The binder covered a surface of the Nitrosomonas recombination enhancement, RecA-dependent nuclease where helices and loops present hydrophobic side chains among acidic and basic ones. An 82-residue minibinder, it began with its second and third helices against this patch.

Target sequence: MTKAERDHMNSVSSTGCILCREFDGMRTPGQVHHVADGSNPRNSYMTVCLCEAHHTGEIGLHGIGPKKFCRLFKLPNEFYLLGLQNKFLAMDRSFL

Starting binder: SSEAAEYAEEVSRADAKGELTVEGRQRYIVKGLKLVAESDQELSDEIVSAALGVHRRLRRGEVDRSSIKELERILREIAERL

Co-folded model of the target and the binder:
Amino acid sequence: MTKAERDHMNSVSSTGCILCREFDGMRTPGQVHHVADGSNPRNSYMTVCLCEAHHTGEIGLHGIGPKKFCRLFKLPNEFYLLGLQNKFLAMDRSFL
Amino acid sequence: SSEAAEYAEEVSRADAKGELTVEGRQRYIVKGLKLVAESDQELSDEIVSAALGVHRRLRRGEVDRSSIKELERILREIAERL
Repeated sequence: MTKAERDHMNSVSSTGCILCREFDGMRTPGQVHHVADGSNPRNSYMTVCLCEAHHTGEIGLHGIGPKKFCRLFKLPNEFYLLGLQNKFLAMDRSFL
Repeated sequence: SSEAAEYAEEVSRADAKGELTVEGRQRYIVKGLKLVAESDQELSDEIVSAALGVHRRLRRGEVDRSSIKELERILREIAERL
């Protein structure tokens, strides 16, 4: 993993959970999740930050699977999360 | 489905006894929301929005009786669509 990739994933982690921010305006510590885009090895730039409740919890992305997760959380698809992540990365940079 | 109706009744009985702890309510809400998400039916936008509201309250630690009653309503609505 390159320095640029590591720096990106650190920035992603620093936004907090993008769903907590989007739905509630809450800054919740989260985990970096790779959005599957068919690449091997996984693309470090296709990453989002999700808290345990939204990521690995029983009704999170891994708990109920991407299709049901997107249905429940009113997301068009899993890749929409990348748009949210990029939005919050941009907001955090402009705040500096 | 009948699973959703049966679970709504179980939750109603448990809540009526007045013995649920915060953790007990949390457990019921999590399982109930999982049943909603795993429903094979197409869920109406109203049901999806209501389930998201219950989930939001759960994440904020707001696991009062009104959250339980809303969960019961959602589960019964899903069951009635059969």

All structures and binding outcomes described here were computed, and none was measured. Mutated positions always belong to the binder.

## Mutant 1: position 56

The first mutant had glutamate in place of Arg56, which lay against target Asp24 from helix 3 and formed a salt bridge with it. Predicted affinity fell below that of the starting design. No reliable pose emerged, plausibly because like charges now faced each other.

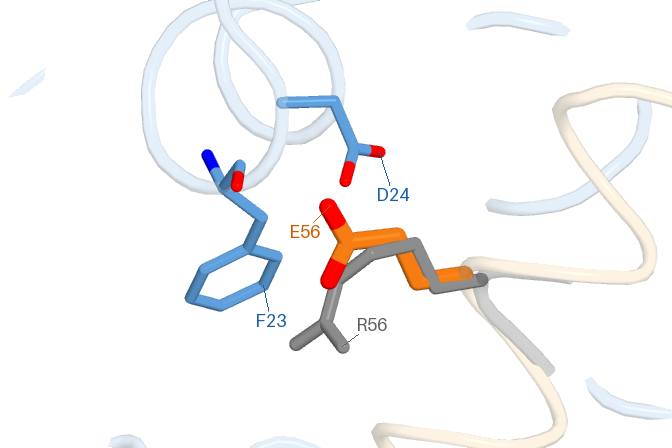
Glutamate in place of Arg56, overlaid on the earlier pose near target Phe23 and Asp24, with the old side chain gray, the new orange and target residues blue. The close-ups each come from a single predicted structure, whose polar contacts are dashed; the text counts only contacts that most of the models share.

## Mutant 2: position 34

Lys34, on helix 2, only grazed target Glu58, Ile59, Gly63 and Ile64. With methionine in its place, the binder was expected to bind less tightly. Its placement became uncertain; a positive charge near target Glu58 may have helped even without close contact.

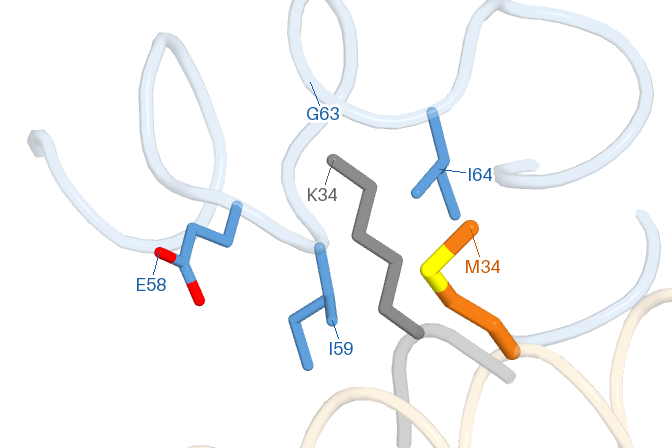
Methionine in place of Lys34, near target Glu58, Ile59, Gly63 and Ile64.

## Mutant 3: positions 38, 45, 52 and 56

This mutant combined aspartate in place of Glu38, glutamine in place of both Asp45 and Arg56, and tryptophan in place of Leu52. Glu38 and Asp45 had been marginal contacts, whereas Leu52 rested on target Leu72, Phe73 and Lys74, and Arg56 paired with target Asp24. Checked in silico, it looked like a downgrade. The pose was unresolved; crowding or the lost charge pair could have been responsible, but neither was isolated.

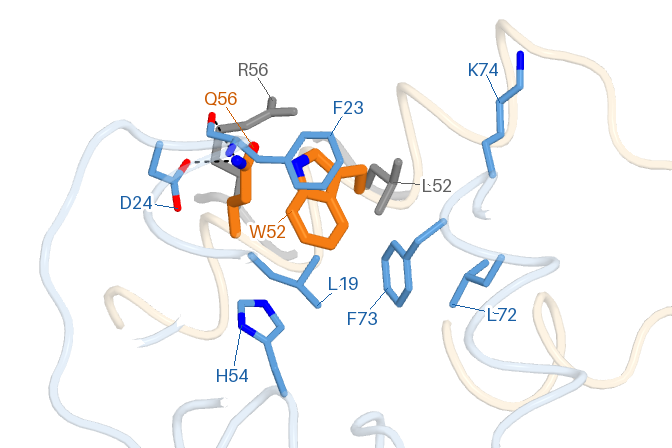
Tryptophan in place of Leu52 and glutamine in place of Arg56, near target Asp24, Leu72, Phe73 and Lys74.

## Mutant 4: position 37

Glutamate was put in place of Ala37, a helix 2 residue touching target Ile64. The prediction marked it as probably a worse binder. No dependable contacts could be read, but a carboxylate would likely sit poorly against a hydrophobic side chain.

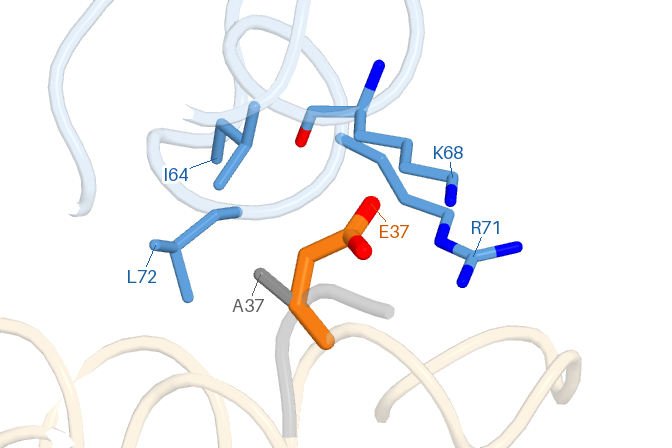
Glutamate in place of Ala37, near target Ile64, Lys68, Arg71 and Leu72.

## Mutant 5: position 51

Aspartate stood in place of Ala51, which brushed target Leu72 from helix 3. According to the model, this probably lowered affinity. The binding geometry was uncertain, perhaps reflecting the cost of partly burying a charge beside leucine.

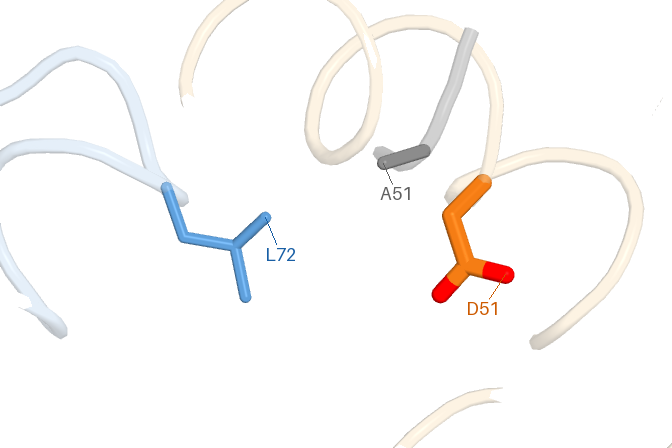
Aspartate in place of Ala51, overlaid on the earlier pose near target Leu72.

## Mutant 6: position 55

Leucine was tried in place of His55, which nestled against target His54, Ile59 and Phe73. Computed affinity went down. The model settled on no clear pose, suggesting that hydrophobicity alone could not replace histidine's flat, polar ring.

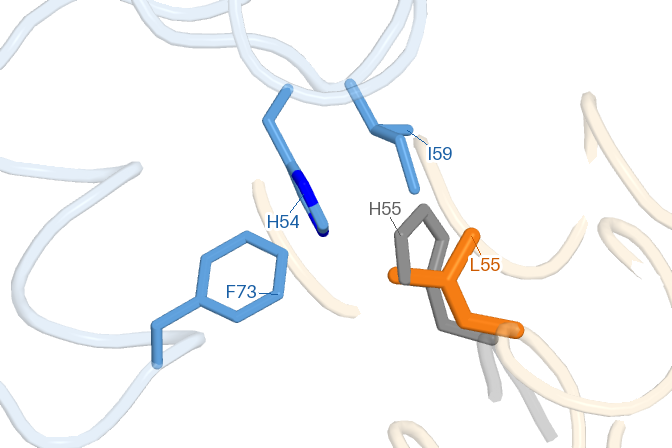
Leucine in place of His55, near target His54, Ile59 and Phe73.

## Mutant 7: position 60

Arg60 formed another salt bridge from helix 3 to target Asp24. With glutamate in its place, weaker binding was expected. The complex was poorly defined, and charge repulsion was again the likely cause.

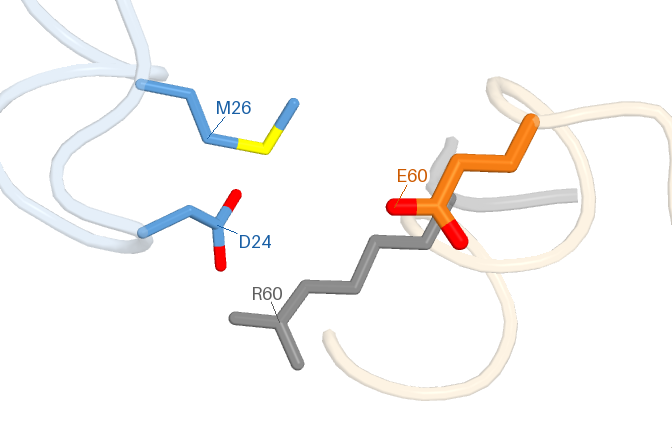
Glutamate in place of Arg60, near target Asp24 and Met26.

## Mutant 8: position 49

This mutant had aspartate in place of Ser49, a helix 3 residue hydrogen-bonded to target Lys74. In silico it looked like an upgrade, and it replaced the starting design as the running best. The hydrogen bond became a salt bridge, presumably a better match for the lysine's charge.

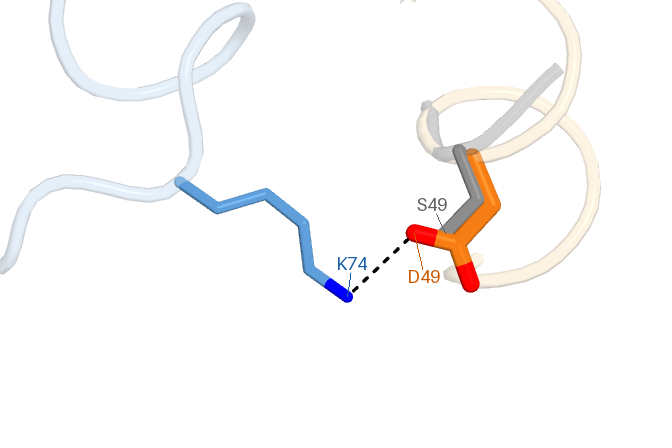
Aspartate in place of Ser49, near target Lys74.

## Mutant 9: position 59

Phenylalanine was put in place of Arg59, which in the running best lay against target Ala53 and His54. The result was predicted to be a much worse binder. It could not be placed reliably, and the rigid ring may have been too broad for this site.

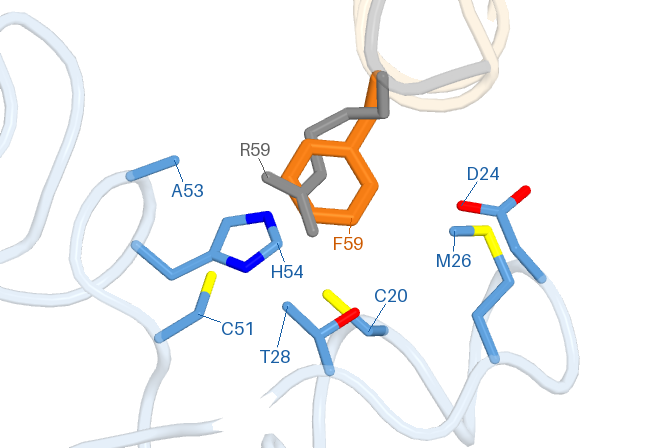
Phenylalanine in place of Arg59, near target Asp24, Ala53 and His54.

## Mutant 10: position 56

Glutamate in place of Arg56, still a partner of target Asp24, was tried again, now alongside binder Asp49. By the model's estimate, it sharply lowered affinity. Again no trustworthy pose resulted, consistent with repulsion replacing a salt bridge.

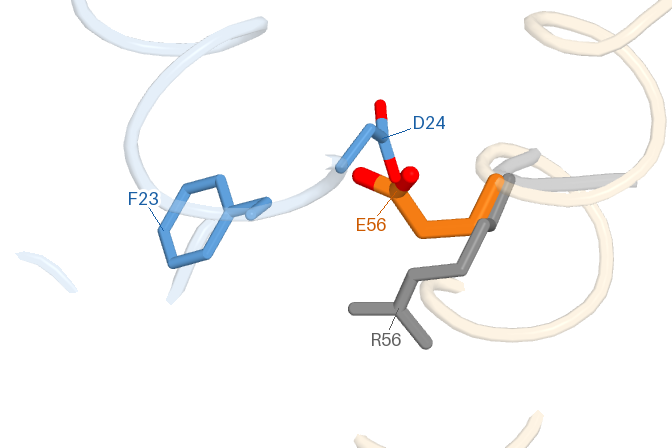
Glutamate in place of Arg56, overlaid on the earlier pose near target Phe23 and Asp24.

## Mutant 11: position 59

Methionine stood in place of Arg59, the helix 3 contact with target Ala53 and His54. Predicted affinity rose greatly, and Met59 joined Asp49 in the running best. Methionine retained only the contact with target Ala53. Elsewhere, binder Glu38 gained packing on target Ile64, binder Leu52 and Arg56 met target Phe23, and Arg56 stopped packing against target Asp24. A slim, flexible, uncharged chain probably fitted where arginine and phenylalanine did less well, letting its neighbours settle.

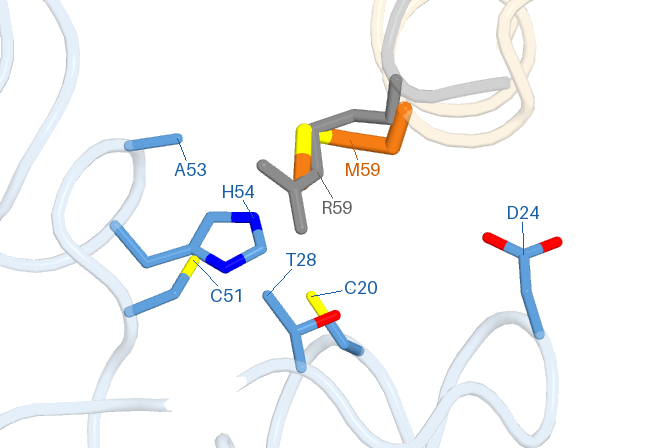
Methionine in place of Arg59, near target Cys20, Cys51, Ala53 and His54.

## Mutant 12: positions 33, 34, 52 and 60

The mutations were tyrosine in place of Leu33, phenylalanine in place of Lys34, isoleucine in place of Leu52 and alanine in place of Arg60. Leu33 had touched target Ile59, and Leu52 target Phe23, Phe73 and Lys74; Lys34 and Arg60 formed salt bridges with target Glu58 and Asp24, respectively. With these changes, the binder was expected to bind far less tightly. No clear pose remained. Losing the charge pairs or reshaping the hydrophobic contacts could each have contributed.

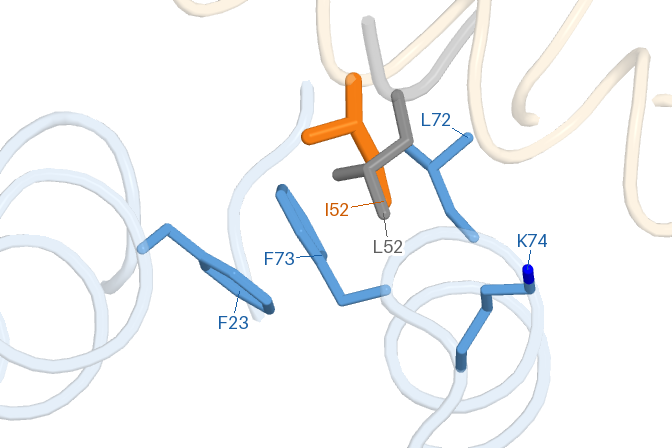
Isoleucine in place of Leu52, near target Phe23, Leu72, Phe73 and Lys74.

## Mutant 13: positions 37, 38, 40 and 49

This mutant carried glutamine in place of both Ala37 and Asp40, methionine in place of Glu38 and tryptophan in place of Asp49. Ala37 and Glu38 had rested on target Ile64, while Asp40 and Asp49 paired with target Lys68 and Lys74. Computationally, it looked like a severe downgrade. Its contacts could not be assigned, though removing the acidic partners of both lysines was one plausible cause.

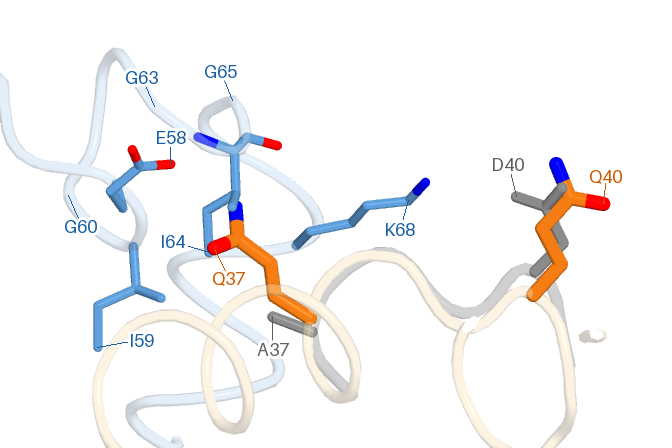
Glutamine in place of Ala37 and Asp40, overlaid on the earlier pose near target Ile59, Ile64 and Lys68.

## Mutant 14: position 37

Phenylalanine was tried in place of Ala37, which touched target Ile64 and hydrogen-bonded through its backbone to target Arg71. The prediction pointed to a far worse binder. The ring reached target Ile64, Lys68 and Leu72, and binder Leu43 and Asp45 gained bonds to target Arg71. However, binder Glu38 lost its hold on target Ile64 and Lys68, and binder Ser39 its bond to target Arg71. The contacts alone did not explain the drop, although every larger residue tried here had accompanied a loss, suggesting limited room.

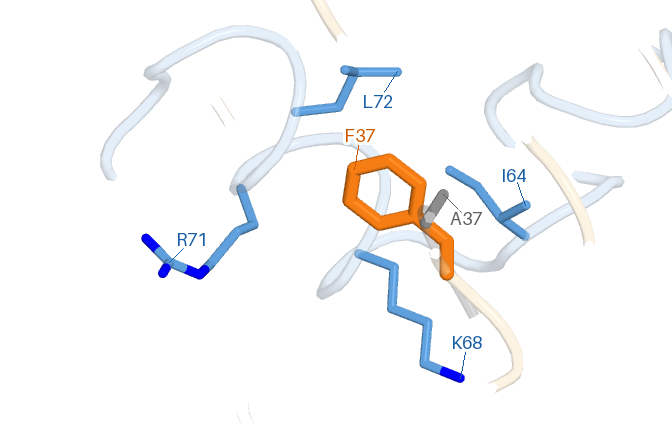
Phenylalanine in place of Ala37, near target Ile64, Lys68, Arg71 and Leu72.

## Mutant 15: positions 34, 38, 41 and 58

Here arginine stood in place of Lys34, leucine in place of Glu38, and valine in place of both Gln41 and Leu58. Lys34 had paired with target Glu58, Glu38 had contacted target Ile64 and Lys68, and the Gln41 backbone had bonded to target Arg71; binder Leu58 had no lasting contact. According to the model, the set probably raised affinity, and all four mutations were carried forward. Arg34 hydrogen-bonded to the backbone of target Glu58 and Gly63, while Leu38 and Val41 preserved their predecessors' contacts. Arginine's additional donors and leucine's hydrophobic match to target Ile64 may have helped, but neither was tested alone.

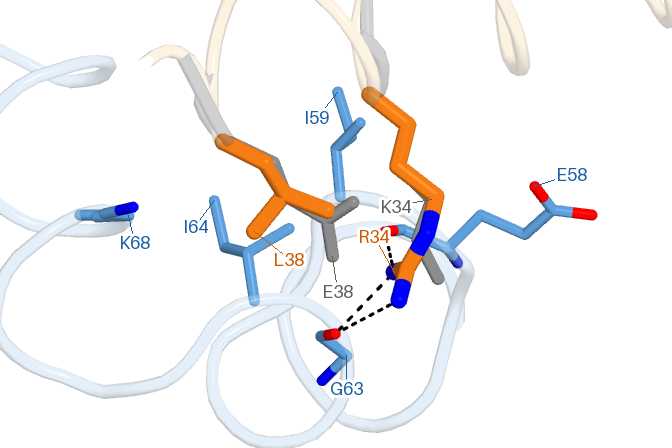
Arginine in place of Lys34 and leucine in place of Glu38, near target Glu58, Gly63, Ile64 and Lys68.

## Mutant 16: positions 30, 33, 38 and 56

This mutant had histidine in place of Val30, valine in place of Leu33, glutamate in place of Leu38 and serine in place of Arg56. The first three had lain against target Glu58, Ile59 and Ile64, respectively, and Arg56 had engaged target Phe23 and Asp24. Computed affinity dropped steeply. His30 and Glu38 made only glancing contacts, Val33 met target Ile59 and Leu72, and Ser56 offered just a hydrogen bond to target Asp24. Binder Ala37, Asp40 and Val41 also lost contacts, suggesting a general loosening that could not be traced to one mutation.

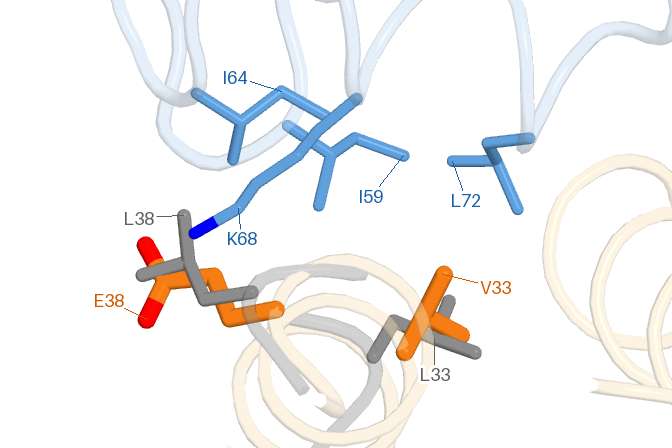
Glutamate in place of Leu38 and valine in place of Leu33, near target Ile59, Ile64, Lys68 and Leu72.

## Mutant 17: position 41

Val41, in the loop between helices 2 and 3, bonded through its backbone to target Arg71. With tyrosine in its place, the binder was expected to bind about as tightly, and valine was retained. Tyr41 made no persistent contact. Target Arg71 traded binder Ala37 and Ser39 for Leu43 and Asp45, while target Lys68 lost its salt bridge to binder Asp40 and gained packing from Leu38. These changes apparently cancelled out.

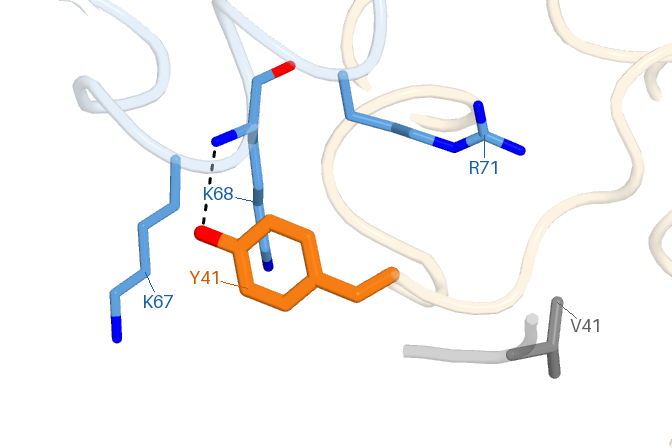
Tyrosine in place of Val41, with the old binder overlaid on the new pose, near target Lys67, Lys68 and Arg71.

## Mutant 18: position 39

Tryptophan was put in place of Ser39, another loop residue whose backbone bonded to target Arg71. Checked in silico, it looked like a step down. That bond survived and binder Leu38 gained packing against target Lys68, so the contacts did not account for the loss.

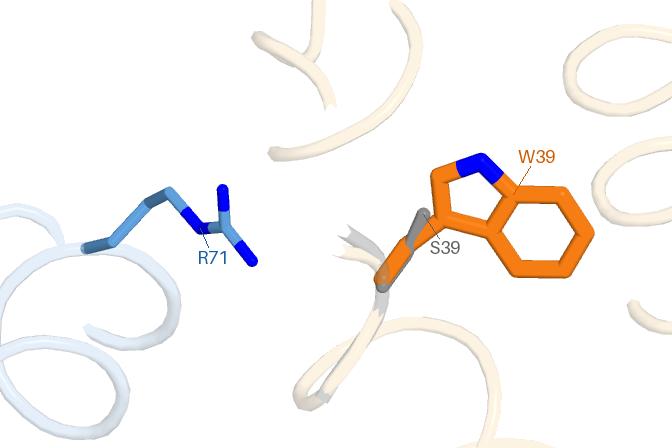
Tryptophan in place of Ser39, near target Arg71.

## The resulting design

The best design overall was mutant 15, which differed from the start by Arg34, Leu38, Val41, Asp49, Val58 and Met59. It was predicted to bind far better than the starting design, with a confidently modelled interface.

Final binder: SSEAAEYAEEVSRADAKGELTVEGRQRYIVKGLRLVALSDVELSDEIVDAALGVHRRVMRGEVDRSSIKELERILREIAERL

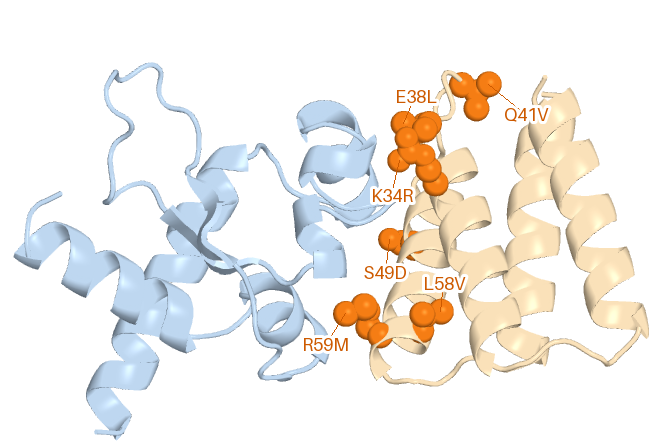
The final complex, with the target pale blue, the binder pale orange and side chains that differ from the start as orange spheres.

On binder helix 3, the predictions favored complementary charges: arginines at 56 and 60 for target Asp24, and aspartate at 49 for target Lys74. Among them, Leu52 and His55 covered the patch around target Phe73, and flexible methionine was preferred at 59, beside target Ala53. On helix 2, the favored design kept Val30 and Leu33 against target Glu58 and Ile59, a positive residue at 34, and a small alanine at 37 against target Ile64. Arginine at 34 and leucine at 38 were supported only as part of a combination. The connecting loop offered backbone hydrogen bonds to target Arg71 and Asp40 to target Lys68, and tolerated tyrosine at 41.

The predictions disfavored acids at binder positions 37, 51, 56 and 60, methionine at 34, leucine at 55, and bulky aromatic rings at 37, 39 and 59, even where a ring brought additional contacts.